The binder covered a patch of the tRNA threonylcarbamoyladenosine biosynthesis protein TsaE, from the Parcubacteria group, where an exposed strand edge lay beside a short helix and loops bearing charged residues.

Target sequence, possibly a single domain: METRTIQSLVELDSFADEIISILPQREGANVLLLKGDLGAGKTTFTQILAKKLGVAEHVVSPTFMIMRTYEGHHDLCKKFVHIDAYRIEDISEVEVLRIPELFTETGTVVCIEWPERIPEVLPQNALTISFAIAEGESRTVTYGS

Starting minibinder, 69 residues: MKKEKLKVVFELEKENGKKLSIGTEFKTSEELEKAKKDIKEGAKKAGFSKVKKYLEDPKGELVDYEELI

Backbone model:
């Protein structure tokens, strides 16, 4: 378990570099599980991470979009997948996304916000990053098993 | 003209008005047709009563919708 205090966007940017540095080259996807309350920085972190992995598009979440794929341009990432499970109410809704198949795709990075909404389909080897609001505008991020 | 991809948004709706959408890309029309079939099957199982497929143009606007259910 590693813990960092994040007090600015610059420090969040550096934290994304740290996360990329620990992701392995592997068979199957690198899956990141982002936990934390609304406003804790999950989506901002996702946007920063995607940019560092060479996603040319601005990562956005239209009101009811739960999954979007992007082309990545990085040794670790040919495809970047952003999943926001906040609106998922029933696990059967996840089946239309075919999420387990994504986890087998080498060269894919999958970033899942609100993973606690879909626990039944999450892989065992995912990296969990927990964002907690701290005093002022700072955040505590905790990652690892 | 190289590396063009079919950008697609599937919009799923339940009878109670709940909507979910999925944005994705396909390299070939064969991949798209398979995805349309898979989405229709999964959406019925999950209780979605309407499924629409849109193309996303280069400006990010959704065009050319097709009703799949």
């Amino acid at each position: 378990m590693e813990t960092r205090t994040i007090q600015s966007l610059v420090e969040l940017d550096s934290f994304a570099d740290e996360i990329i540095s620990i992701l392995p080259q592997r068979e199957g996807a690198n899956v990141l599980l982002l936990k934390g309350d609304l406003g804790a920085g999950k989506t901002t972190f996702t946007q920063i991470l995607a940019k560092k992995l060479g996603v040319a598009e601005h990562v956005v979440s239209p009101t009811f979009m739960i999954m979007r794929t992007y082309e990545g341009h990085h040794d670790l990432c040919k495809k970047f997948v952003h999943i926001d499970a906040y609106r998922i109410e029933d696990i059967s809704e996840v089946e239309v996304l075919r999420i387990p198949e994504l986890f087998t795709e080498t060269g894919t990075v999958v970033c899942i916000e609100w993973p606690e909404r879909i626990p039944e389909v999450l892989p065992q080897n995912a990296l969990t990053i927990s964002f907690a609001i701290a005093e002022g505008e700072s955040r505590t991020v905790t990652y690892g098993s | 003209m190289k590396k063009e991809k079919l950008k697609v948004v599937f919009e799923l709706e339940k009878e109670n008005g709940k909507k979910l959408s999925i944005g994705t890309e396909f390299k070939t029309s064969e991949e798209l047709e398979k995805a349309k079939k898979d989405i229709k099957e999964g959406a019925k199982k999950a209780g979605f009563s309407k499924v629409k497929k849109y193309l996303e143009d280069p400006k990010g606007e959704l065009v050319d919708y097709e009703e799949l259910i």

The binder's second strand paired with the target's backbone from F64 to T69. Nearby lay the target's nonpolar V96 and L97 and its acidic E89 and E93. All structures and outcomes here were computed, and none was measured. A script chose the mutations, always in the binder, and each candidate was built from and compared with the best design so far.

The first candidate was K7→E + E11→Y + I22→K. K7 had formed a salt bridge with the target's E57, E11 had rested on its F64, and I22 had lain against its M67 and L97. Following these mutations, the complex showed impaired predicted binding, and the set was dropped. No reliable pose emerged. Plausibly, E7 turned attraction into repulsion, while K22 put a charge among greasy side chains.

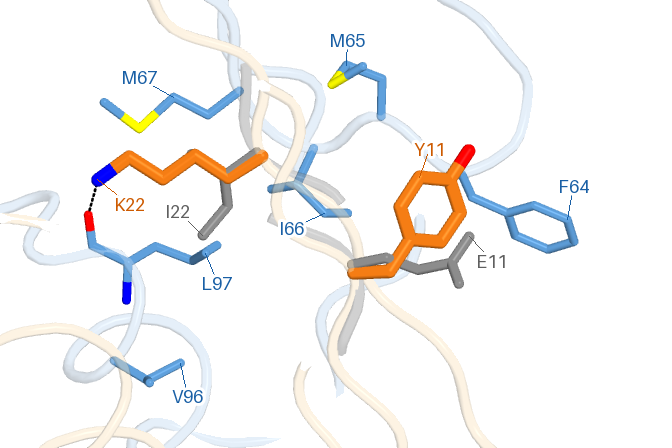
I22→K and E11→Y near the target's F64, M67 and L97, with old side chains gray, new ones orange and target residues blue. Here and below, any dashes link polar atoms that lie close in one sampled model; the description keeps to bonds found in a majority of the models.

Next came G23→A + T24→L + D38→N. G23 had made backbone hydrogen bonds with the target's M67 and T69, T24 had hydrogen-bonded to T69, and D38 had leaned on R98. The variant's modelled grip tightened, and it became the best design so far. A23 kept the backbone bonds and added packing on the target's M65 and R68, whereas L24 and N38 only grazed the surface. Alanine's methyl group may have filled a gap and steadied the strand, though its effect was not isolated.

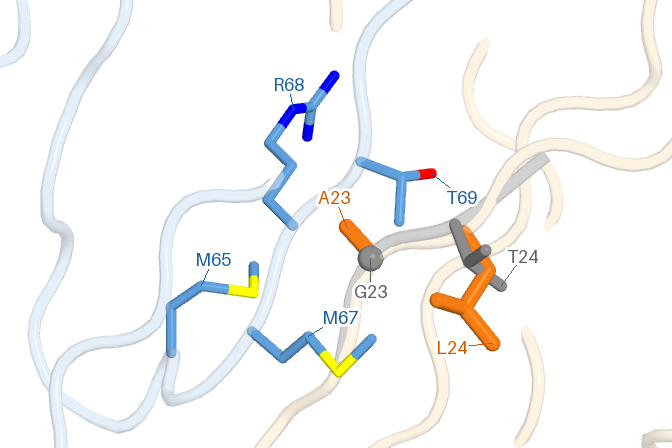
G23→A and T24→L beside the target's M65, M67, R68 and T69.

Consider K14→H + I22→V + F48→H. K14 and F48 had both pressed against the target's E93, K14 with a salt bridge, and I22 had touched M67 and L97. The combination hurt predicted binding and was discarded. V22 retained its partners, but H14 lost steady contact and H48 merely brushed E93. Histidine, shorter than lysine and mostly neutral, probably could not maintain the salt bridge.

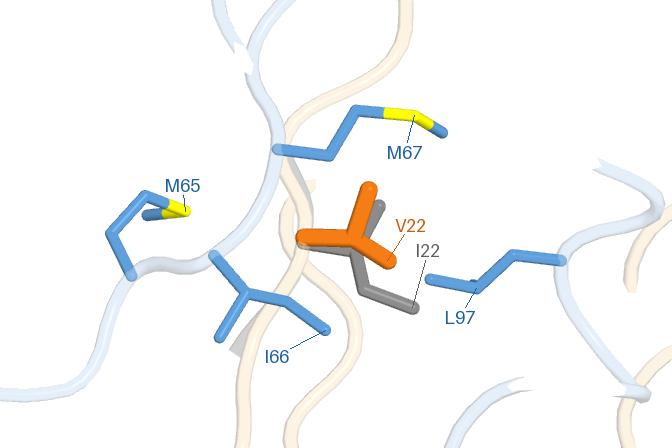
I22→V beside the target's M67 and L97.

In K14→H + K18→R + F48→Y, all the original residues had engaged the target's E93. K18 had also formed a salt bridge with E89 and a hydrogen bond to the backbone of R87. Applied to the best design so far, the set disfavored binding in the model and was not kept. R18 and Y48 preserved their predecessors' contacts, but H14 again lost E93, making it the likeliest cause.

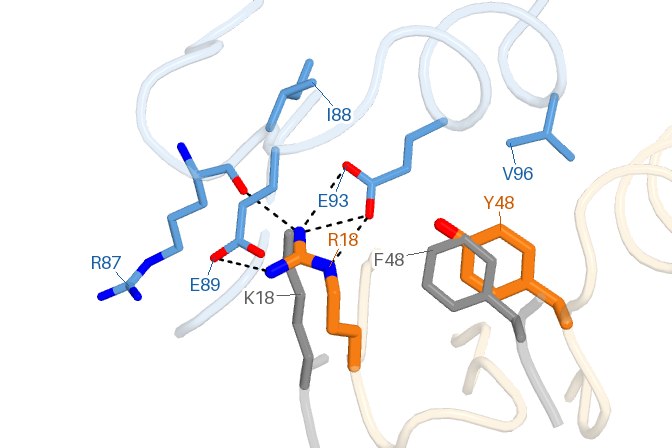
K18→R and F48→Y near the target's R87, E89 and E93.

K2→G + K18→E + L20→E changed K2, which had no lasting contact, K18, which bridged the target's E89 and E93, and L20, which rested on its I66 and E93. When these went into the binder, predicted affinity fell sharply, so they were rejected. The model found no trustworthy pose. Adding negative charges beside the target's own glutamates probably caused repulsion.

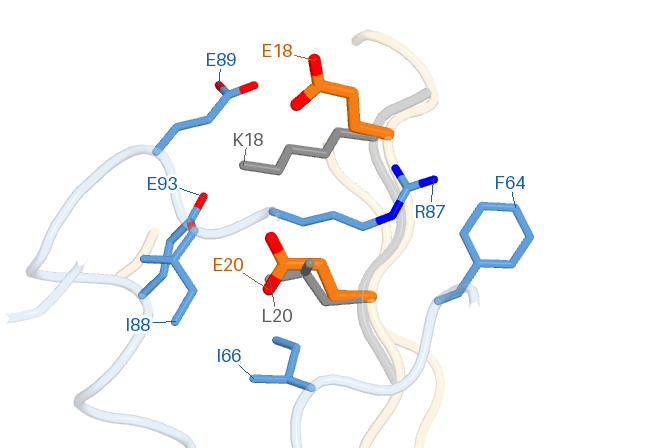
L20→E and K18→E near the target's I66, E89 and E93.

Then came K18→H + E25→A + D64→N. Binder K18 had held the target's E89 and E93, binder E25 had sat near the like-charged E57, and binder D64 had made no steady contact. Following the change, the complex showed improved predicted binding, and all three mutations were carried forward. H18 hydrogen-bonded to both glutamates, so a salt bridge there appeared dispensable. A25 kept a backbone bond to the target's T69 while removing the likely repulsion from E57. Either could have contributed.

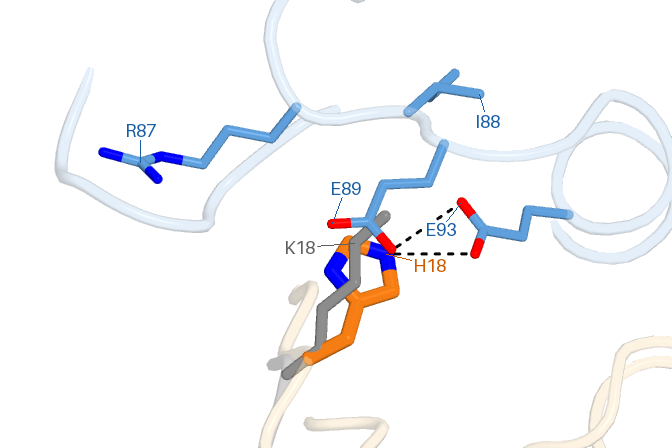
K18→H beside the target's R87, E89 and E93.

In L12→N + L20→T + A43→E, L12 had packed against the target's V96, A43 had grazed it, and L20 had touched I66, R87 and E93. The computed grip loosened greatly, and the candidate was set aside. It had no dependable pose. Each mutation made a nonpolar position more polar, which probably undermined the water-excluding contact around the target's V96 and I66.

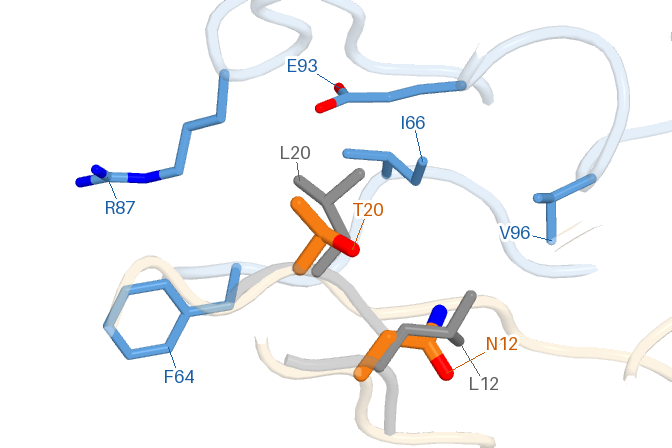
L20→T and L12→N near the target's I66, E93 and V96, with the variant overlaid on the earlier design's pose.

Now take L12→I + S21→Y + E56→K. L12 had touched the target's V96, S21 had hydrogen-bonded to the backbone from F64 to I66, and E56 had paired with R68. The set badly hurt predicted binding and was abandoned. Without a credible pose, the cause stayed uncertain, but tyrosine may have crowded the paired strands, and K56 would have faced the positive R68.

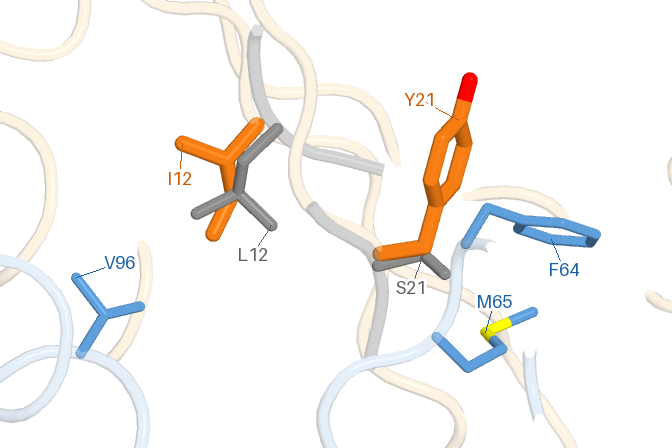
S21→Y and L12→I near the target's F64, M65 and V96.

K19→T + S21→P + F48→Y altered K19, which lay on the target's F64, S21, which bonded to its backbone, and F48, which met E93. Applied to the best design so far, they disfavored modelled binding and were left behind. T19 only skimmed the target's I66, and Y48 shifted to V96. P21 kept the backbone bond to I66 but lost that to F64. Proline has no amide hydrogen to donate, so it probably weakened the strand pairing.

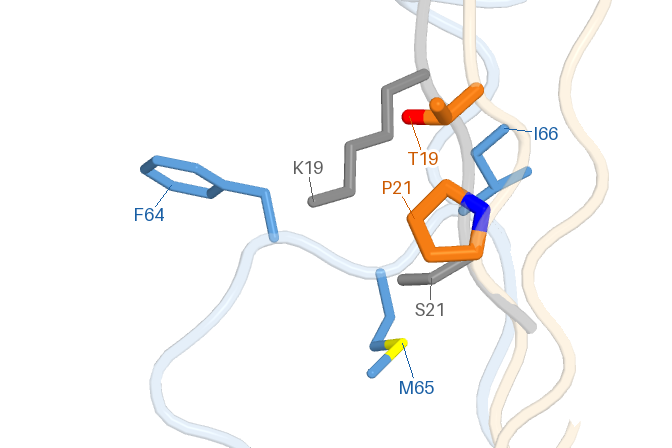
S21→P and K19→T beside the target's F64, M65 and I66.

Another candidate was H18→F + S21→A + I39→V. H18 had hydrogen-bonded to the target's E89 and E93, S21 had bonded to its strand edge, and I39 had brushed V96. With these in the binder, expected affinity fell, and none was retained. F18 packed on the glutamates without hydrogen bonds, A21 preserved the strand pairing, and V39 lost contact. Covering carboxylates with a ring that could not hydrogen-bond to them was a likely cost.

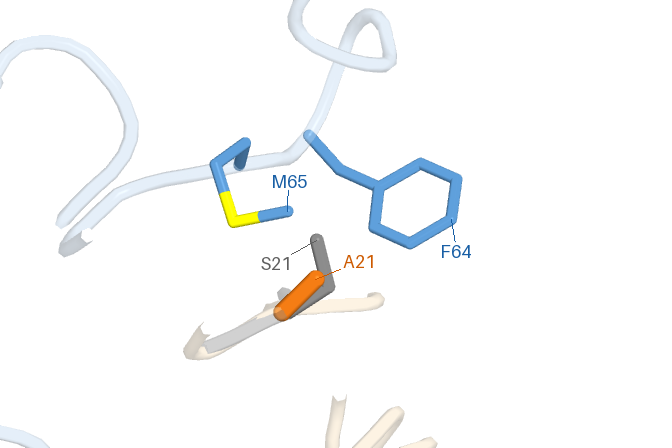
S21→A beside the target's F64 and M65.

In L20→M + F26→L + S29→E, only L20 had steadily touched the target, at I66, R87 and E93. Following these mutations, the complex showed improved computed binding, making this the best design so far. M20 packed on the target's I66 and E93, while binder S21 gained contact with M65 and binder I39 with V96. Flexible methionine may have let the surfaces settle together, although L26 and E29, still without steady contacts, could have acted through the fold.

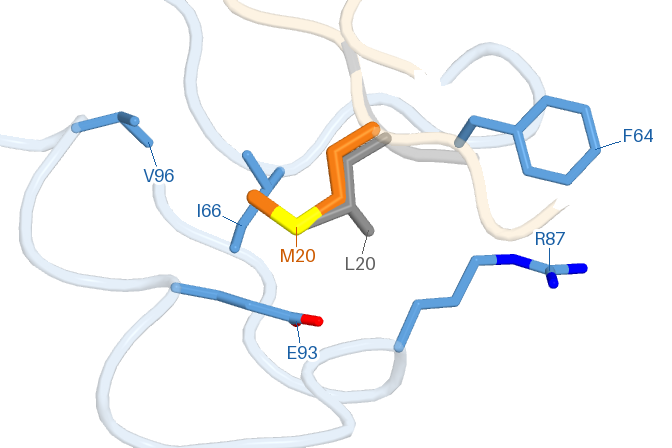
L20→M near the target's I66, E93 and V96.

K19→S + A23→I + L24→A followed. K19 had rested on the target's F64, A23 had nestled against M65 and R68, and L24 had grazed M67 and T69. The predicted grip loosened markedly, and the set was dropped. No convincing pose was found. Branched isoleucine may have overfilled a space that accepted glycine or alanine, while serine offered little to cover the target's F64.

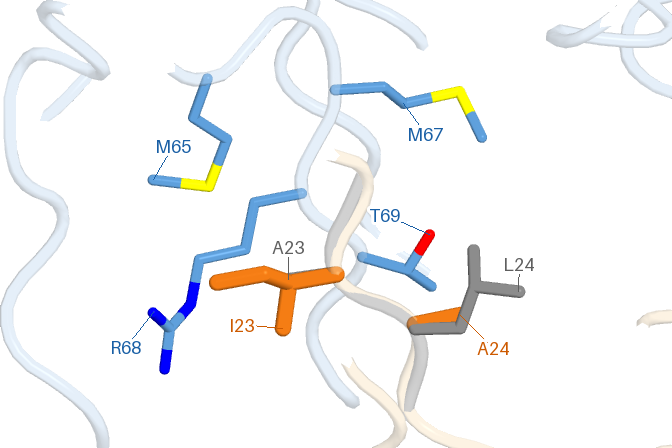
A23→I and L24→A beside the target's M65, M67, R68 and T69.

Turn to K27→D + K45→R + Y65→P, at binder positions that had no steady target contact. The set left predicted binding about the same and was not adopted. R45 formed a salt bridge with the target's E95, while the others stayed uninvolved. An exposed ion pair often gains little because water competes for both charges, though the other mutations could have masked a benefit.

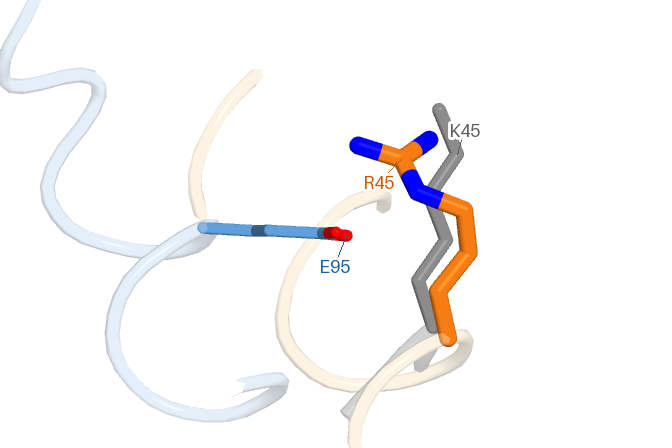
K45→R beside the target's E95.

In K5→I + A25→Y + E56→D, K5 and E56 had formed salt bridges with the target's E71 and R68 respectively, and A25 had bonded to the backbone of T69. Applied to the best design so far, the mutations disfavored predicted binding and were discarded. Y25 added packing on the target's Y70 and E71 and a hydrogen bond to E71. However, I5 was uncharged and the shorter D56 lost contact, and the broken salt bridges probably outweighed that gain.

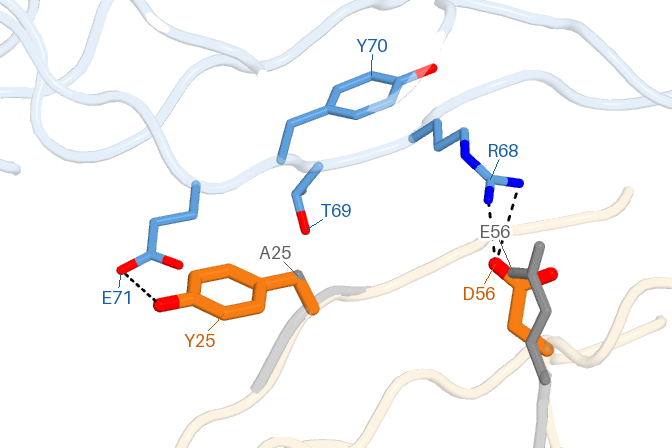
A25→Y and E56→D near the target's R68, Y70 and E71.

K19→W + I22→Y + N38→Y placed aromatic rings at three positions. K19 had touched the target's F64, N38 its R98, and I22 by now its I66, M67, V96 and L97. Once these entered the binder, modelled affinity fell steeply, and the candidate was rejected. W19 and Y38 made extra contacts, but Y22 lost I66 and V96, and binder L12 and K14 no longer packed on V96 and E93. The bulky rings may have wedged the surfaces apart.

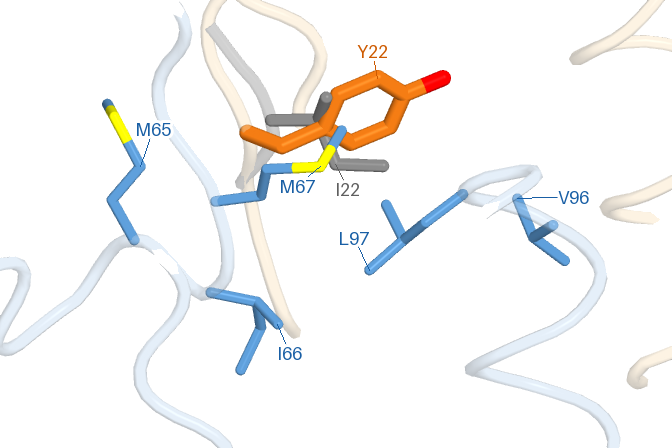
I22→Y near the target's I66, M67, V96 and L97.

In L12→V + M20→Y + N38→T, L12 had lain against the target's V96, M20 against I66 and E93, and N38 against R98. Following the change, the complex showed impaired predicted binding, so the set was not kept. Y20 held its contacts and added a hydrogen bond to the backbone of E93, but V12 and T38 scarcely reached their partners, and binder I39 lost V96. Thinner packing around the target's V96 was a plausible explanation.

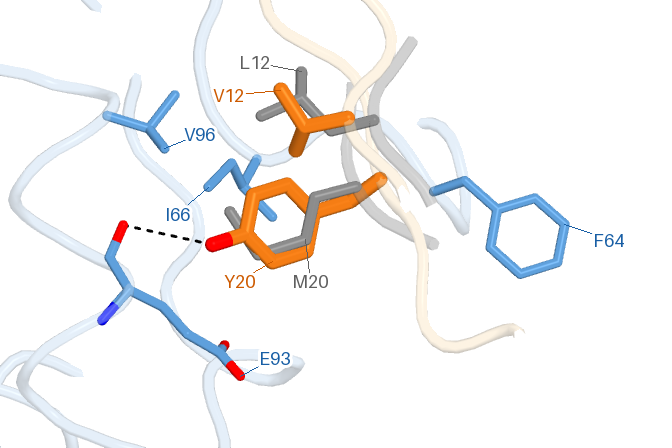
M20→Y and L12→V near the target's I66, E93 and V96.

The overall best design therefore combined G23→A + T24→L + D38→N, K18→H + E25→A + D64→N and L20→M + F26→L + S29→E. It was predicted to bind far better than the start, with a confidently modelled interface.

Final sequence: MKKEKLKVVFELEKENGHKMSIALALKTEEELEKAKKNIKEGAKKAGFSKVKKYLEDPKGELVNYEELI

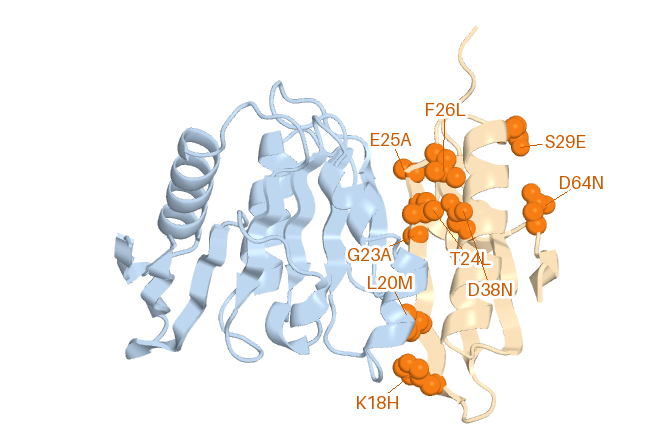
The final complex, with the target pale blue, the binder pale orange and the side chains that differ from the start as orange spheres.

Because mutations came in groups, the preferences at single positions remained inferences. The predictions favored a binder strand paired with the target's F64 to T69 through binder positions 21, 23 and 25, with small side chains such as serine at 21 and alanine at 23. They favored nonpolar residues of matching shape, the binder's L12, M20, I22 and I39, over the target's I66, M67, V96 and L97. The target's acidic E89 and E93 were best met by lysine at binder position 14 and a hydrogen-bonding residue such as histidine at 18. At the rim, binder K19 covered the target's F64, while binder K5, K7 and E56 complemented its E71, E57 and R68.

The predictions argued against acids facing the target's glutamates, polar groups in the nonpolar patch, proline or bulky residues at the tight strand positions, and shortened side chains that no longer reached their partners.